Designing a minibinder against acetyl-CoA carboxylase carboxyl transferase subunit beta

The starting design is an 89-residue minibinder that rests two helices and their connecting loop on a mostly loop-built patch of its target, acetyl-CoA carboxylase carboxyl transferase subunit beta from Actinomycetes. Every structure and outcome here reflects a prediction model's view, not a laboratory measurement.

Target sequence: MSTTRIRAAGGVLLDGRRRLLVIERAREPWAGTWSIPGGKCDHDETSDATCRREVAEETGLAVTILRRLGTVEDRIDDGSVVYEIDDYLCDVVGGSLRAADDAAQARWVTRAELEQLPLVPGLLTALTRWGVLPD

Starting design: SMNLTPEQRAALEEILGNHQLMLRMILKFVRSGEYDEAQAGRFTNARVRAFKRFVAKRVGPEHVPAAEELIRGDLARFEAALAEILAEQ

In the binder's helix 1, M22, M25 and F29 gather around target W30. The loop's E34 and Y35 hydrogen-bond to the target backbone at G122 and L119. In helix 2, F43 lies against target W30, T33 and P121, and R47 forms a salt bridge with target E28. Below, target residues are always marked as such; all others are the binder's.

1. Q: N18 touches target E28, K28 has no steady partner, and R42 rests on target P118. What do N18D, K28Y and R42F do?

A: Predicted affinity is far lower, so the starting design remains the running best. The model cannot place the variant with confidence, leaving no contacts to explain the loss.

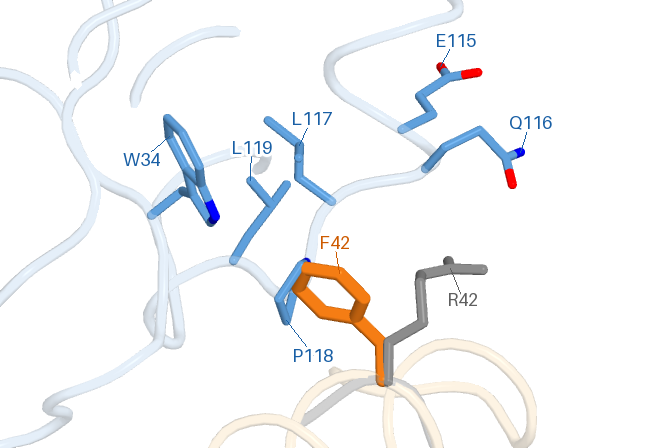
R42F overlaid on the earlier pose near target Q116 and P118, with the old side chain gray, the new one orange and target residues blue. Dashes in these pictures mark polar contacts in a single prediction; the discussion ignores those that don't recur across predictions.

2. Q: F29 touches target W30 and P121, Q39 in helix 2 has no steady contact, and R42 meets target P118. How do F29N, Q39H and R42M fare?

A: The variant ranks higher and becomes the running best. N29 keeps target P121, H39 grazes target E115, and M42 lies along target Q116, L117 and P118, though F43 loses target P121 and A46 loses target P118. Flexible, nonpolar methionine may suit this stretch, but its effect is not isolated.

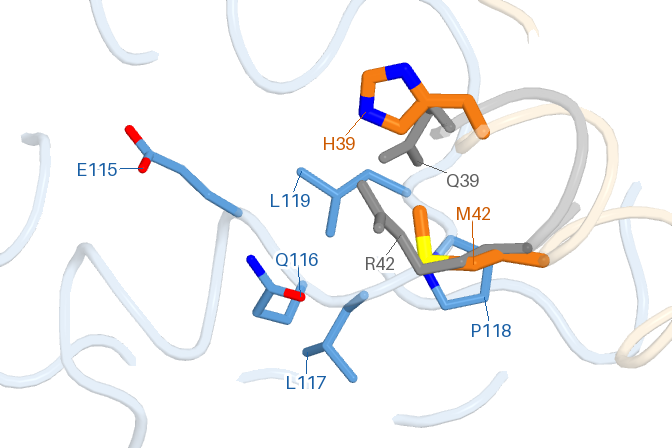
R42M and Q39H beside target E115 through L119.

3. Q: K28 now brushes target D77, and A46 in helix 2 sits against target G32. What follows from K28A and A46N?

A: The design scores far below the running best and has no reliable pose. Alanine's close fit against a glycine may leave little room for asparagine.

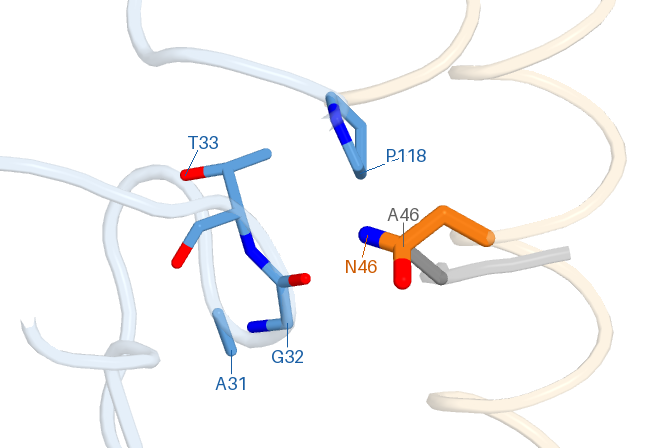
A46N near target G32 and P118.

4. Q: L21 touches target D77, M22 touches target P29 and W30, and F54 in helix 2 covers target A26, E28 and A31. What about L21R, M22H and F54K?

A: Predicted binding is sharply reduced, and the placement is uncertain. Positive charges near acidic residues apparently cannot replace this nonpolar packing.

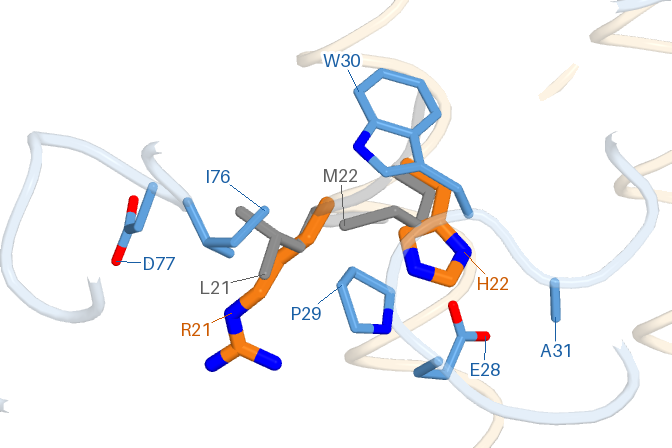
M22H and L21R overlaid on the earlier pose near target W30 and D77.

5. Q: A46 meets target G32, and R47 pairs with target E28. What happens with A46G and R47F?

A: By the model, this variant is much less likely to bind, and no clear pose emerges. Phenylalanine cannot form the salt bridge, and glycine may loosen the helix.

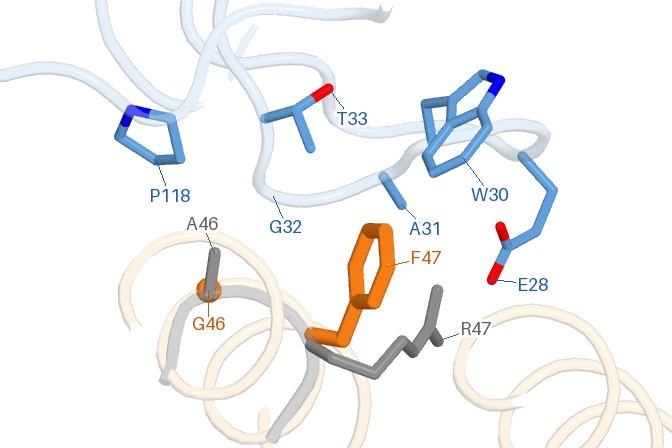
R47F and A46G overlaid on the earlier pose near target E28 and G32.

6. Q: M22 lies on target P29 and W30; in helix 2, A50 touches target A31 and R53 forms a salt bridge with target E24. Where do M22F, A50G and R53Q land?

A: They rank far lower, without a dependable pose. A rigid ring may crowd target W30, or glycine may weaken helix 2.

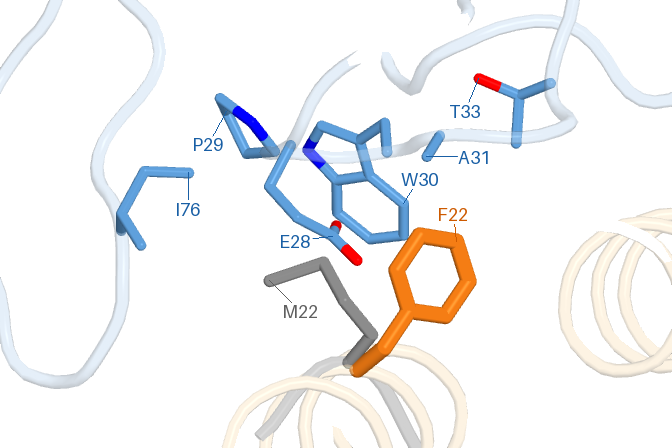
M22F overlaid on the earlier pose near target P29 and W30.

7. Q: Y35 rests on target P121, and R53 pairs with target E24. What do Y35F and R53H bring?

A: Predicted binding is improved, giving a new running best. F35 touches both target W30 and P121, and I26 gains target W30, while H53 gives up the salt bridge. Without its hydroxyl, the ring may settle better between these nonpolar residues.

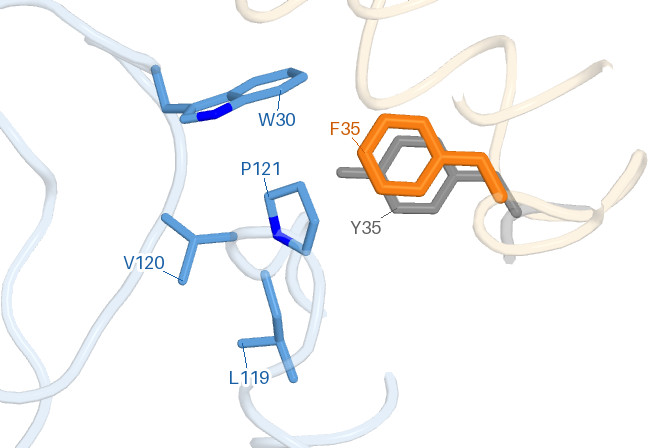
Y35F beside target W30 and P121.

8. Q: F35 spans target W30 and P121, M42 touches target L117 and P118, and A50 meets target A31. How do F35V, M42F and A50V compare?

A: They score far below the running best, and the model finds no trustworthy arrangement. Losing the loop's ring is one plausible cause; extra bulk on helix 2 is another.

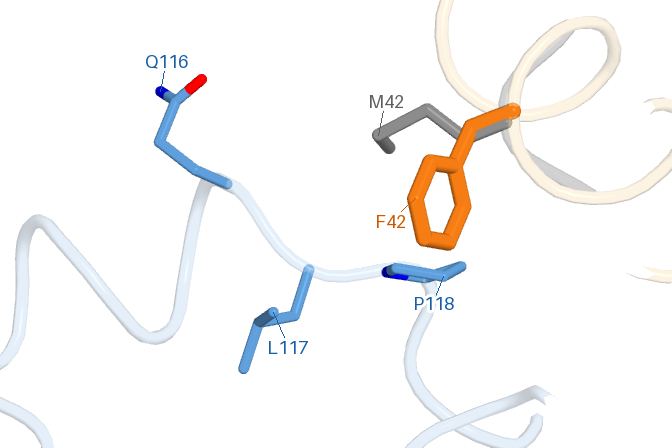
M42F overlaid on the earlier pose near target Q116, L117 and P118.

9. Q: With F35 on target W30 and P121, and M42 on target L117 and P118, what do the reversions F35Y and M42R do?

A: Predicted affinity is much lower. Y35 hydrogen-bonds to the target backbone at L119, and R42 at target E115 and Q116, but positions 26 and 35 lose target W30. Nonpolar packing seems worth more here than added hydrogen bonds, which must compete with water.

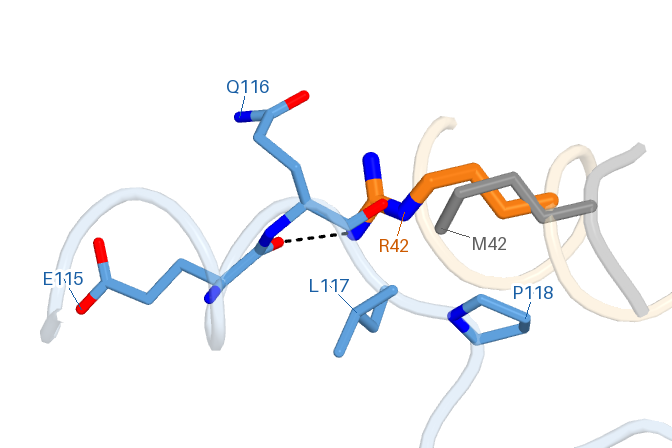
M42R beside target E115, Q116 and P118.

10. Q: M25 touches target W30, I76 and D77; E34 holds target P121 and G122; F54 covers target A26, E28 and A31. What comes of M25F, E34K and F54L?

A: The variant ranks far lower, and its pose shifts. F25 meets target W30 and P121, K34 has no steady partner, and L54 keeps only target E28. Losses at both ends of the interface probably contribute.

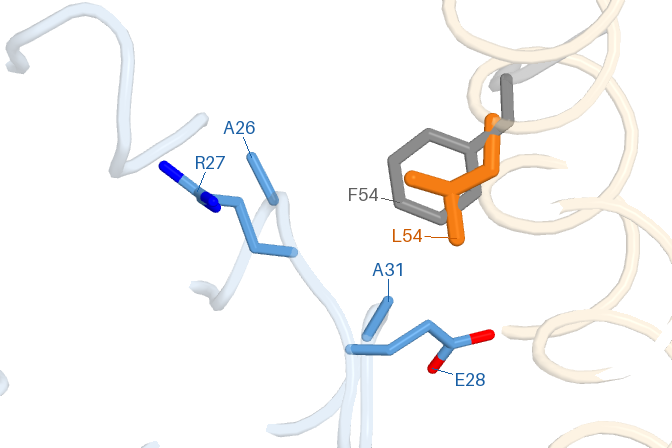
F54L near target A26, E28 and A31.

11. Q: Loop residues L4 and D36, like H53, make no steady target contact. Do L4M, D36S and H53V matter?

A: The design scores above the running best and replaces it. None of the new side chains holds the target either, although F54 gains target R27. The contacts do not readily explain the gain.

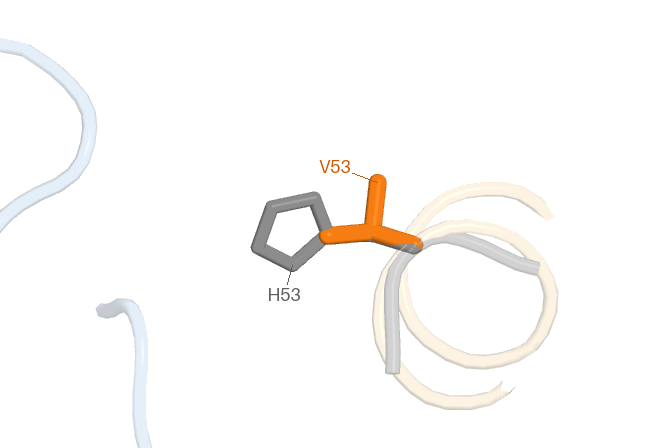
H53V, with no target residue close enough to draw.

12. Q: F35 touches target W30 and P121, M42 spans target Q116 to P118, and K52 in helix 2 has no steady partner. What about F35Y, M42L and K52R?

A: Predicted binding is greatly reduced. Y35 again trades target W30 for the backbone bond to target L119, and L42 reaches only target P118. Both changes thin the packing, which may explain the drop.

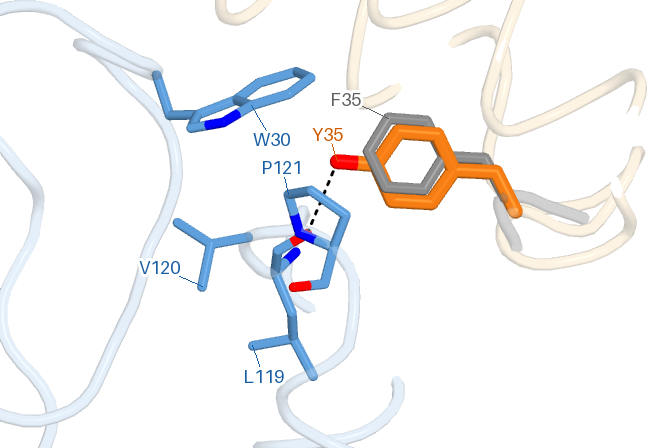
F35Y near target W30, L119 and P121.

13. Q: M25 touches target W30 and I76, M42 lies along target Q116 to P118, and A46 meets target G32. How do M25Q, M42Q and A46Q fare?

A: The model finds binding far less likely and offers no firm pose. Polar amides are probably costly to bury at these sites.

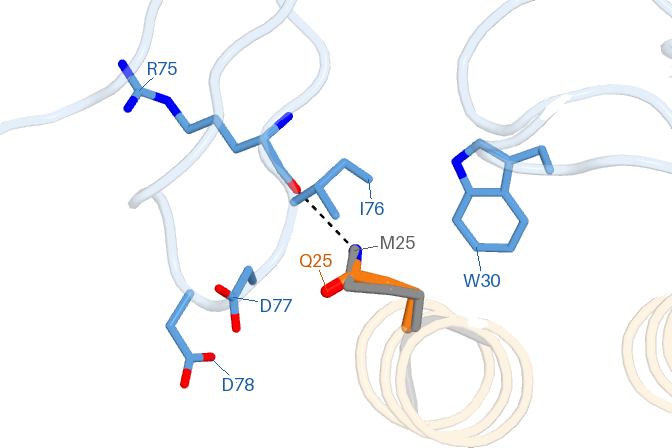
M25Q near target W30, I76 and D77.

14. Q: Along helix 1, L21 touches target D77, I26 grazes target W30, and N29 meets target P121. What follows from L21G, I26M and N29P?

A: The design ranks much lower. M26 and P29 keep those contacts, but G21 has none, and F35 loses target W30. Glycine and proline both tend to destabilize helices, a plausible cause here.

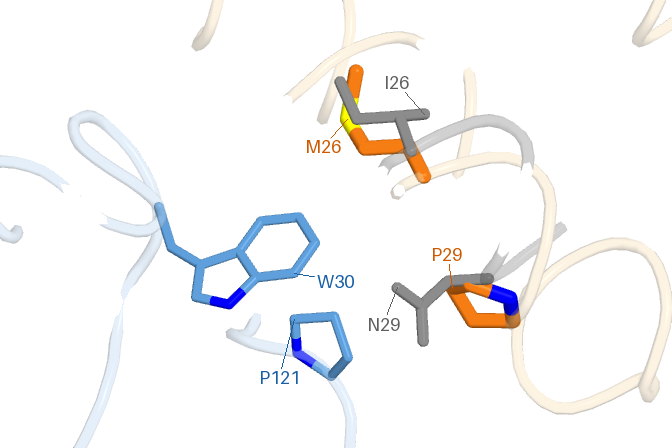
N29P and I26M beside target W30 and P121.

15. Q: N18 touches target E28, M22 covers target P29 and W30, and R49 in helix 2 forms a salt bridge with target E24. What do N18K, M22T and R49H do?

A: Predicted affinity is far lower. K18 touches target E28 without forming a salt bridge, T22 keeps only target W30, and H49 loses its partner. Threonine's shorter reach or the lost charge pair could be responsible.

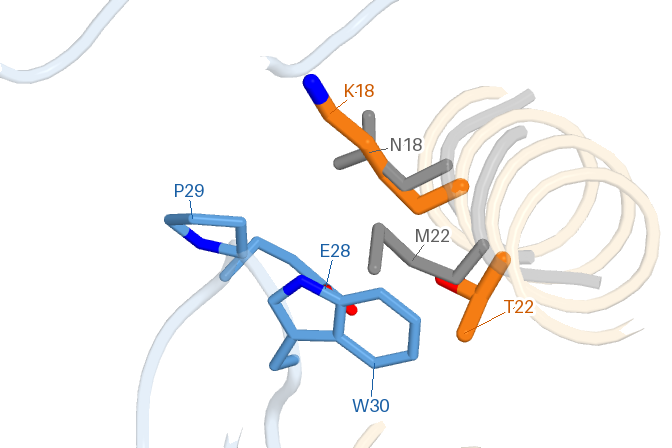
M22T and N18K beside target E28, P29 and W30.

16. Q: L21 meets target D77, A46 meets target G32, and F54 covers target A26 to E28 and A31. Where do L21Y, A46H and F54L land?

A: They score far below the running best, with no convincing placement. Histidine may be too large against target G32, and leucine offers less surface than phenylalanine.

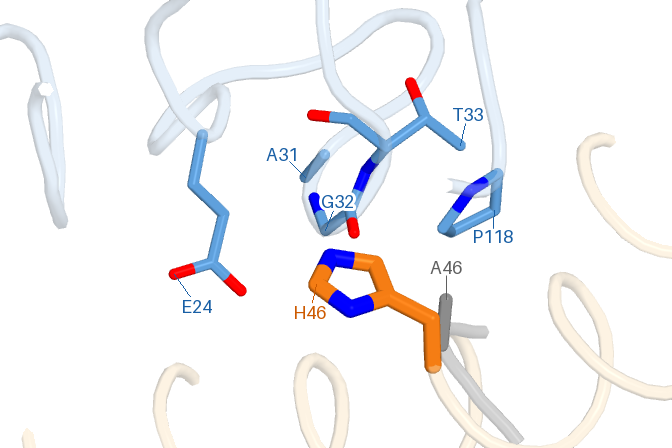
A46H overlaid on the earlier pose near target G32 and P118.

17. Q: N18 touches target E28, F35 spans target W30 and P121, and F54 covers target A26 to E28 and A31. What happens with N18D, F35Y and F54Q?

A: Predicted binding is strongly reduced. D18 stays on target E28, Y35 swaps target W30 for the bond to target L119, and Q54 only hydrogen-bonds to target E28. Polar bonds again seem a poor exchange for aromatic packing.

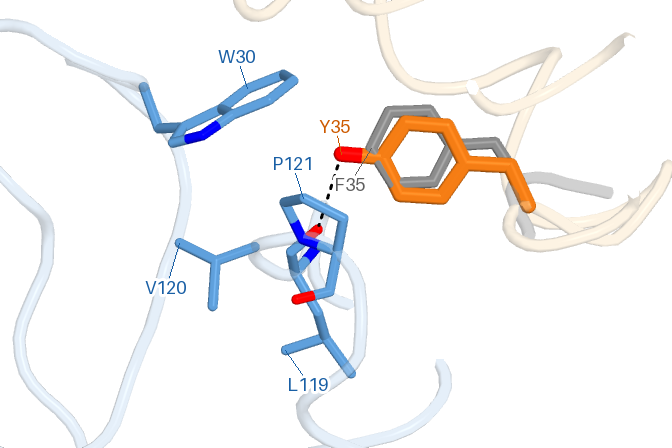
F35Y beside target W30, L119 and P121.

18. Q: N18 touches target E28, F43 rests on target T33, P118 and L119, and A50 meets target A31. How do N18D, F43V and A50S compare?

A: Predicted affinity is higher, making this the running best. V43 touches target W30 and P118, while S50 keeps its packing and hydrogen-bonds to the target backbone at A31 and G32. H39 shifts its backbone bond from target E115 to target L119. The smaller valine may let helix 2 seat better, with serine securing it. D18 sits near the like charge of target E28, so it may merely be tolerated.

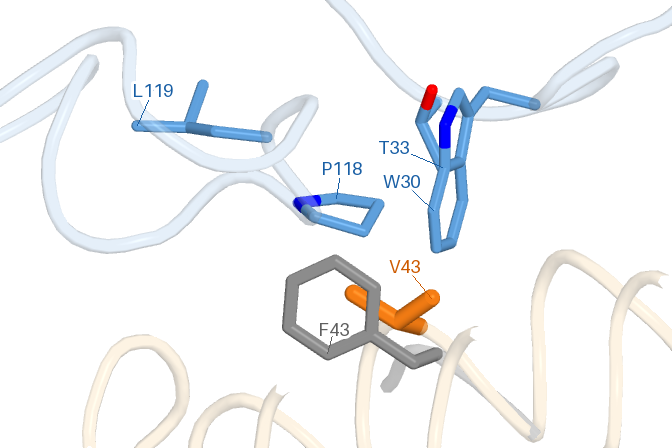
F43V among target W30, T33, P118 and L119.

19. Q: K28 brushes target R75 and D77, F35 spans target W30 and P121, and A46 touches target G32 and P118. What comes of K28R, F35I and A46I?

A: The variant ranks far lower. R28 bonds to the backbone of target D77 and both isoleucines keep the old partners, but E34 loses target P121 and H39 loses target L119. The branched side chains may nudge their neighbours out of place.

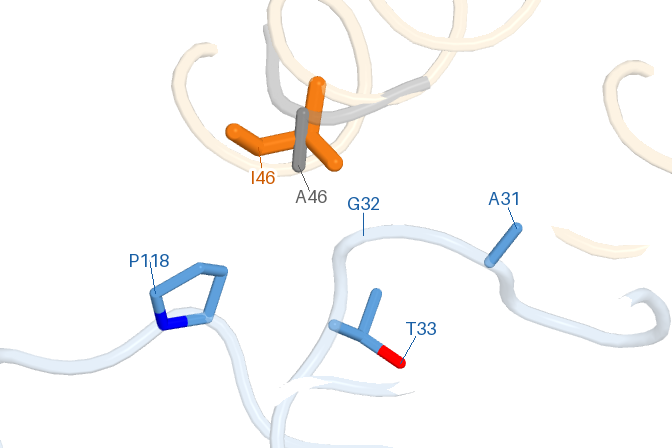
A46I near target G32 and P118.

The overall best design comes from trial 18 and ranks far above the start, with a confidently predicted interface. It carries L4M, N18D, F29N, Y35F, D36S, Q39H, R42M, F43V, A50S and R53V.

Final design: SMNMTPEQRAALEEILGDHQLMLRMILKNVRSGEFSEAHAGMVTNARVRSFKVFVAKRVGPEHVPAAEELIRGDLARFEAALAEILAEQ

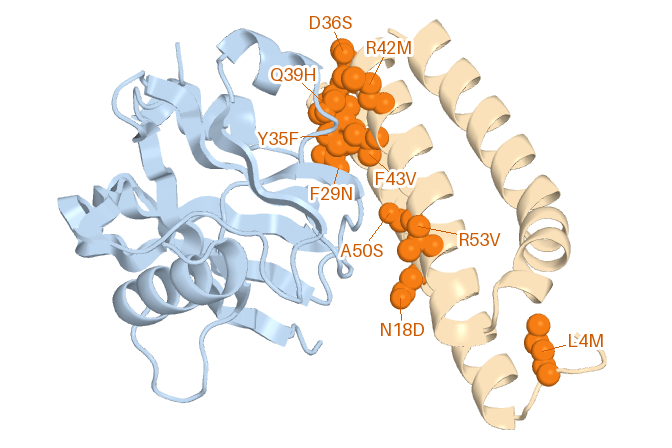
The final complex, with the target pale blue, the binder pale orange and side chains that differ from the start as orange spheres.

Because the mutations come in groups, preferences at single positions are inferences. The predictions favor nonpolar packing around target W30, P118 and P121: methionine at binder positions 22, 25 and 42, and phenylalanine at 35. Along target E28 to G32, they favor alanine at 46, a small residue such as serine at 50, an arginine salt bridge from 47 and phenylalanine at 54. The rings at 29 and 43 and the salt bridge from 53 appear dispensable.

The predictions disfavor bulk at 46, glycine or proline within the contacting helices, and hydrogen bonds gained at the expense of packing, as with tyrosine at 35. They favor polar groups that reach the target backbone while leaving that packing intact.